Nanobody substitutions against a pectinesterase inhibitor domain protein

The target is a pectinesterase inhibitor domain-containing protein from Pentapetalae, possibly a single domain of it.

Target sequence: MISIRLIRYNVTDTRCNVKILLKDKNLDPYVRRCLMDCFELYSDAITSIKLAMKSYNTKKFYDANIQISSIMDAATTCEDGFKEKDDVVSPLTKKNEITFQLSAVTLSVMNLIKNNV

Starting nanobody, numbered sequentially along the chain: EVQLVESGGGLVQPGGSLRLSCAASGVTSDNYRMGWFRQAPGKGREFVATHILVYGIGRTNYADSVKGRFTISRDNAGNSVYLQMNSLRAEDTAVYYCLFQEFDLSRGTPSPRYWGQGTQVTVSS

Here is the predicted structure of the unmutated complex.
Amino acid sequence: MISIRLIRYNVTDTRCNVKILLKDKNLDPYVRRCLMDCFELYSDAITSIKLAMKSYNTKKFYDANIQISSIMDAATTCEDGFKEKDDVVSPLTKKNEITFQLSAVTLSVMNLIKNNV
Amino acid sequence: EVQLVESGGGLVQPGGSLRLSCAASGVTSDNYRMGWFRQAPGKGREFVATHILVYGIGRTNYADSVKGRFTISRDNAGNSVYLQMNSLRAEDTAVYYCLFQEFDLSRGTPSPRYWGQGTQVTVSS
């Protein structure tokens, strides 16, 4: 499924972007904390997408659902921290939205396949 | 409209345990996430633990600072989430907020986030 490969690209790209942003010595401590949380979440997401690809290719759709849903949760959780402070603009909003949307599509398609097999 | 009721906070000694509860009412979707954030005085809210439910299948995420000490779980019948907090430390002192968010997977969009009123956890000798 093309969407699973796009998730892998997007979560890898997002973690790389977070790592670069964390090199800024002048980072607001609040933003730094949010980015550190996001780095943890997306690091786990990279592991999860690799497991999801394996599970999907072996038709273990229950196991693939677990991994993709955790990636969707990671993207939303990363954004949650930024949304709590009004004067902070998340540098990751678009990447988190893309990860969420790709995850949602993938979960919807896998659910249709599971129910029709 | 979703309503969240939190409970279980209190004062505990270091090394002690507490169990937080959050009950959601007015839930309209089978696809949602619940979880816990915490806020210490003068700081922003930080991620603690989340439980996401998609097509009847649940998964948890934890902040590294609480892994192995905290466990999030869900009540299958009642749209409730629990946080079992063990081996508590002074740095766990905070107001703990329940989070609830529904998903519309056909549109690829989350609904608005709902937050509880918060419950105080204090870890002190």

All structures and outcomes here are computed predictions, not experimental measurements.

1. The binder's R113, in CDR3, forms a salt bridge with target D80. What does R113S do? The variant ranks higher and becomes the template, the best design so far, on which further substitutions are made. Serine hydrogen-bonds to D80, and binder W115 now packs against that aspartate too. The shorter side chain may make room for the tryptophan.

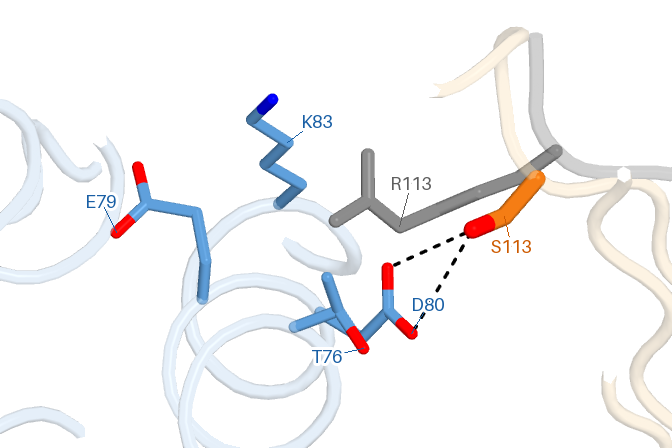
R113S near target T76, E79, D80 and K83, with the old side chain in gray, the new one in orange and target residues in blue. Each close-up shows one of several predicted models, with close polar atoms joined by dashes; the description keeps to bonds found in a majority of the models.

2. In CDR2, Y55 lies against target L107, S108 and N111 and hydrogen-bonds to S108, while F103 in CDR3 touches target M72 and F100. How does Y55T+F103W fare? Predicted binding is far weaker. T55 keeps N111 and hydrogen-bonds to target N65 and K114, but loses L107 and S108. W103 adds target D73. Lost aromatic packing at 55 or crowding at 103 could be responsible.

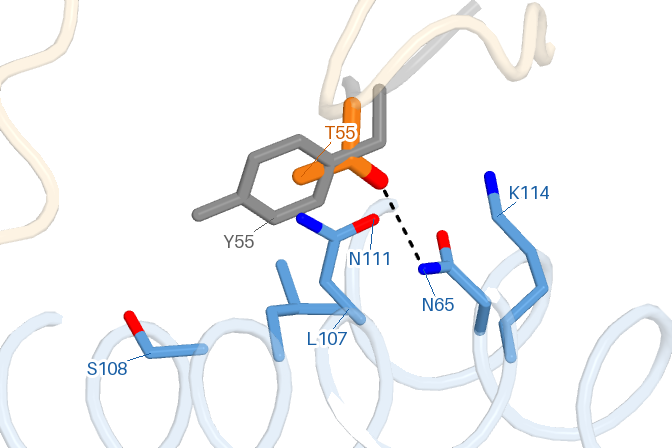
Y55T with target N65, L107, S108, N111 and K114.

3. L105 in CDR3 packs against target M72 and A104, and its backbone hydrogen-bonds to target S108. What comes of L105F? The ranking is about the same, so leucine stays. Phenylalanine touches M72 and A104 without the backbone bond, suggesting that this nonpolar patch tolerates a ring but offers it nothing extra.

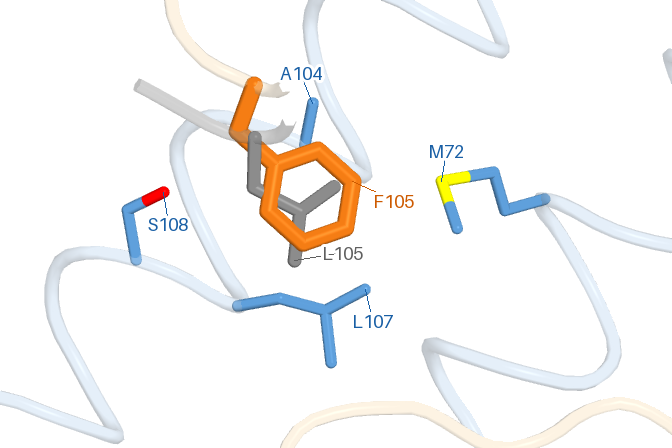
L105F with target M72, A104, L107 and S108.

4. I52 in CDR2 rests on target S69 and D73, and Y55 has its packing and its hydrogen bond to target S108. What is the effect of I52M+Y55F? The pair ranks lower. M52 also reaches target M72, but F55 lacks the hydroxyl for a hydrogen bond, and binder V54 loses target S69 and L107. The CDR2 loop may sit less snugly, through either substitution.

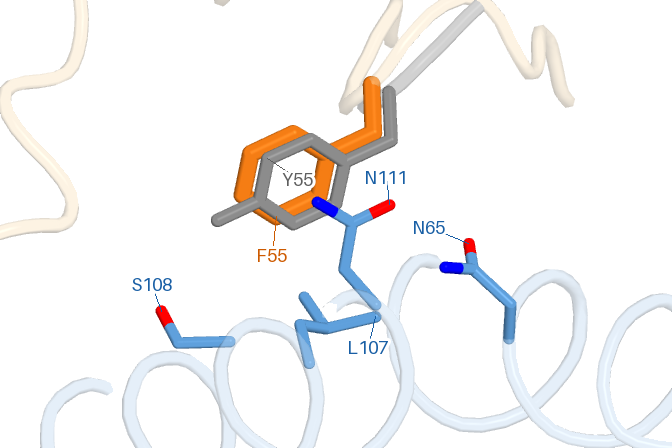
Y55F with target N65, L107, S108 and N111.

5. The binder's R33, in CDR1, forms salt bridges with target D73 and D80 and hydrogen bonds with T76 and T77. L105 lies on target M72 and A104. What happens with R33H+L105K? It ranks far below the template, and no reliable binding arrangement emerges. Histidine is shorter than arginine and mostly uncharged, while lysine brings charge to a nonpolar patch, so either could be to blame.

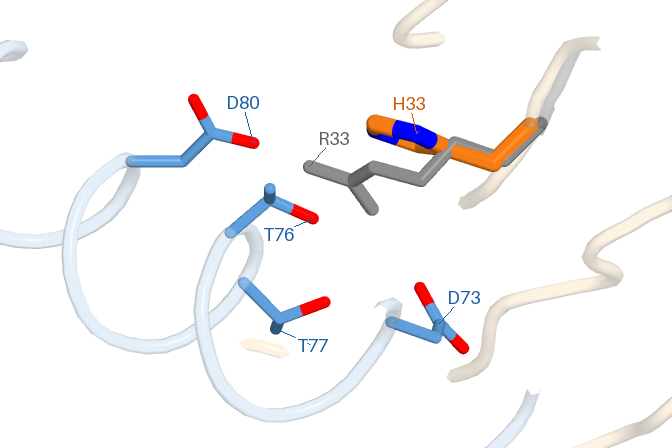
R33H overlaid on the template's pose, with target D73, T76, T77 and D80.

6. R59 in CDR2 packs against target I66 and S70. How does R59M compare? Predicted binding is weaker. Methionine keeps both contacts, though binder V54 loses target S69. Positive charge may help near this fairly acidic target face, but R59 makes no salt bridge that would confirm it.

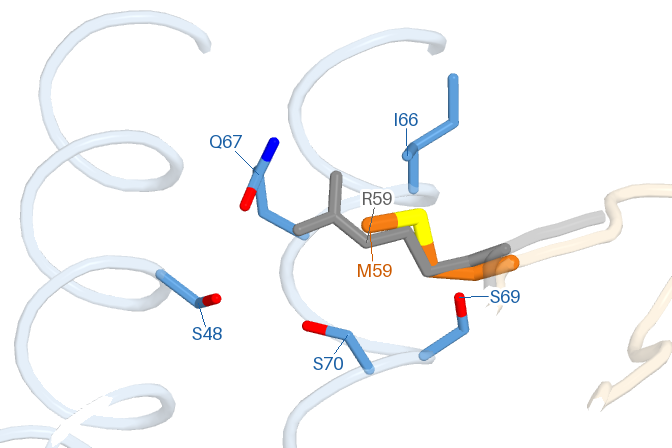
R59M with target S48, I66, Q67, S69 and S70.

7. At the base of CDR3, L99 only grazes target D80, while F103 sits on target M72 and F100. Where does L99F+F103Y rank? It falls below the template. F99 makes no consistent target contact, and Y103 keeps both partners while adding packing and a hydrogen bond with target T76. These contacts do not explain the decline, and neither substitution can be singled out.

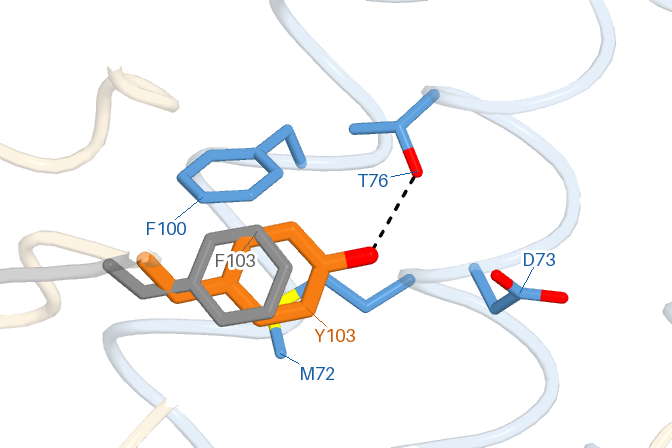
F103Y with target M72, D73, T76 and F100.

8. The ring of binder F103 lies against target M72 and F100. What follows from F103D? Predicted binding is far weaker, and the nanobody cannot be placed on the target with confidence. Aspartate probably fails because it removes the nonpolar packing and puts a negative charge near target D73.

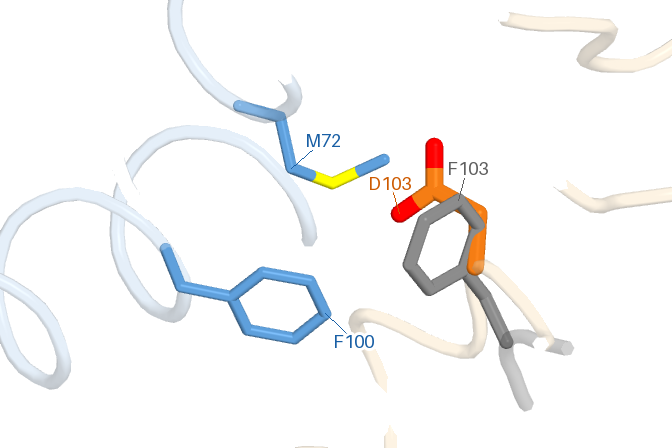
F103D overlaid on the template's pose, with target M72 and F100.

9. P110 in CDR3 also touches target F100. What does P110M bring? It ranks higher and is carried forward in the template. Methionine keeps that contact, and binder R33 gains a hydrogen bond to the backbone of target T76. A longer, flexible nonpolar side chain may fit the ring better, or removing proline may let the loop settle.

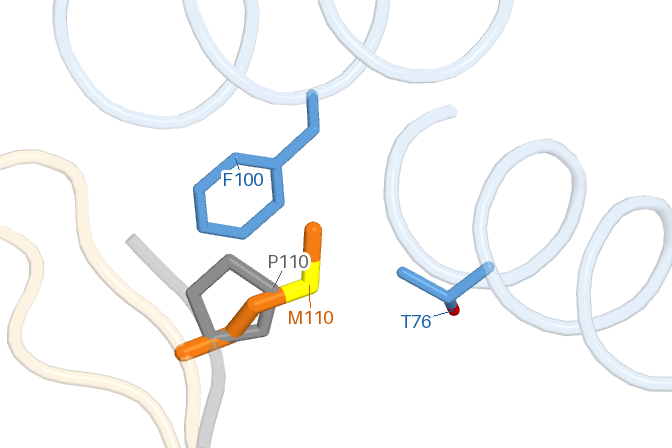
P110M with target T76 and F100.

10. In this template, I52 touches target S69, M72 and D73, and Y55 touches target L107, S108 and N111 without a hydrogen bond. How does I52M+Y55F do here? Again it ranks lower. Both new residues keep the same partners, while binder V54 loses target S69. A missing hydrogen bond at 55 therefore seems an insufficient explanation.

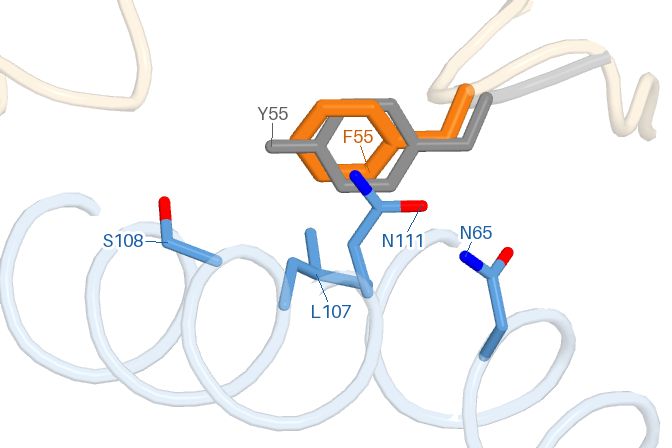
Y55F with target N65, L107, S108 and N111.

11. What does I52M do alone, at the spot where isoleucine meets target S69, M72 and D73? Predicted binding weakens. Methionine touches the same residues, so the contacts give no reason, though branched, less flexible isoleucine may fit better. This substitution could account for the lower rank of I52M+Y55F, leaving the effect of Y55F unknown.

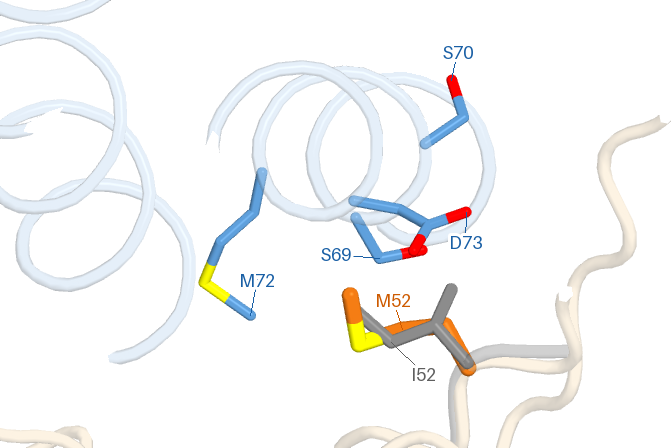
I52M with target S69, S70, M72 and D73.

12. Binder R33 links target D73, T76, T77 and D80, including the T76 backbone. What is the result of R33H by itself? The design ranks far lower. The nanobody shifts on the target, and histidine finds no lasting contact. It presumably lacks the reach and charge to bridge both aspartates, a loss that could explain trial 5 even without L105K.

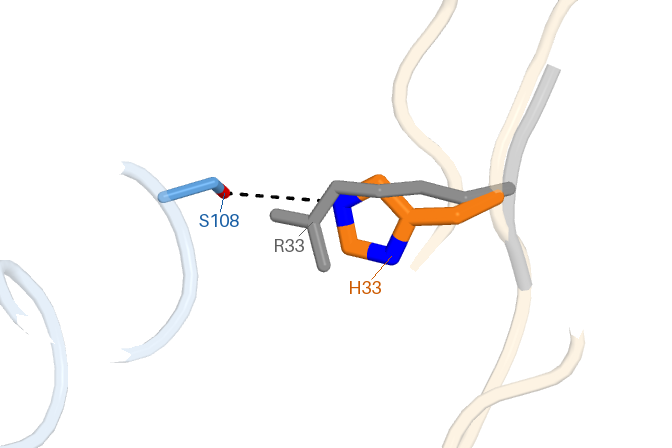
R33H and target S108, with the template overlaid on the variant's pose.

13. T109 in CDR3 just brushes target F100. What about T109L? Predicted binding is essentially unchanged, and threonine is kept. Leucine only skims target F100 and Q101. Binder Q101 gains contact with target T76, and binder M110 with target E79, but binder R33 loses its hydrogen bonds to T76. These changes may cancel out.

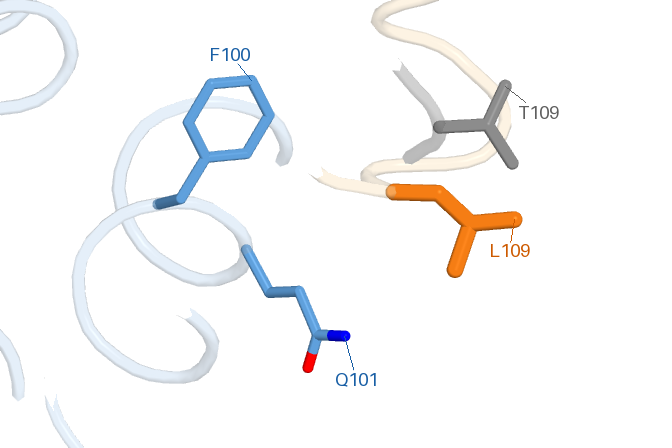
T109L with target F100 and Q101.

14. How does R33G fare, given the binder arginine's bonds to target D73, T76, T77 and D80? It ranks far lower. The nanobody adopts a different pose, with glycine making only marginal contact with target L112. Together with R33H, this suggests that the arginine anchors the binding orientation.

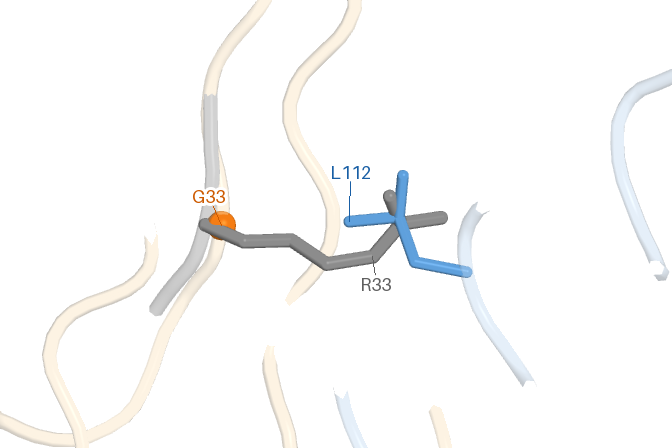
R33G and target L112, with the template overlaid on the variant's pose.

15. Binder R59 lies on target I66 and S70, and the backbone of G108 in CDR3 hydrogen-bonds to target Q101. What does R59K+G108L do? Predicted binding is stronger, and both substitutions enter the template. Lysine keeps the charge and both contacts, while leucine trades the hydrogen bond for packing on target A104 and V105. Binder Q101 also gains contact with target T76, and binder W115 with target E84. The added nonpolar packing is a plausible cause, but neither substitution was tested alone.

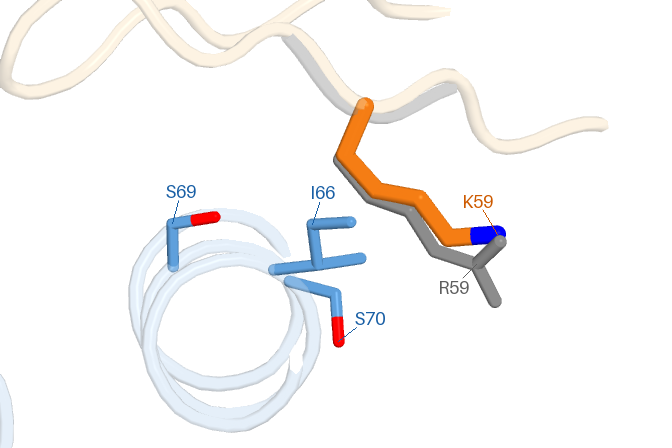
R59K with target I66, S69 and S70.

The best design overall carries R59K+G108L+P110M+R113S. It ranks far above the starting nanobody, and its interface is predicted with confidence.

Final sequence: EVQLVESGGGLVQPGGSLRLSCAASGVTSDNYRMGWFRQAPGKGREFVATHILVYGIGKTNYADSVKGRFTISRDNAGNSVYLQMNSLRAEDTAVYYCLFQEFDLSRLTMSPSYWGQGTQVTVSS

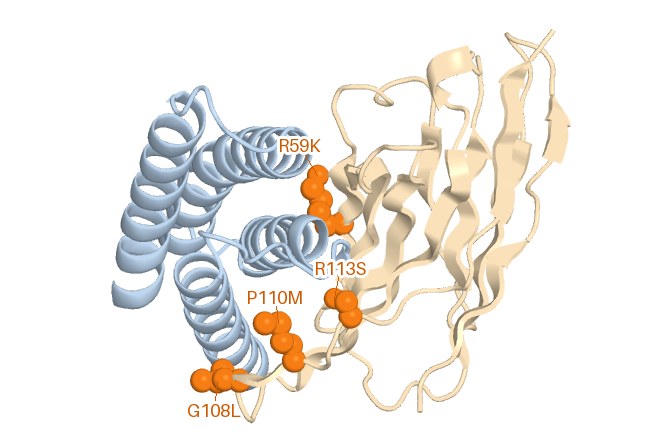
The final complex, with the target in pale blue, the binder in pale orange and side chains that differ from the start as orange spheres.

Against this helical target face, the predictions favor two main features. One is arginine at binder position 33, spanning target D73 and D80 and hydrogen-bonding to T76 and T77. The other is nonpolar CDR3 packing over target M72, F100, A104 and V105, supplied by phenylalanine at 103, leucine or phenylalanine at 105, leucine at 108 and methionine at 110.

Around these, the predictions favor isoleucine at binder position 52, a small polar serine at 113 beside target D80, and tentatively a long, positive side chain at 59. Binder Y55 keeps its ring against target L107, S108 and N111, though it was never changed alone. The substitutions to avoid are histidine or glycine at 33, aspartate at 103, and methionine at 52 or 59. Extra contacts are no guarantee of a higher rank, as the pairs containing F103W and F103Y show.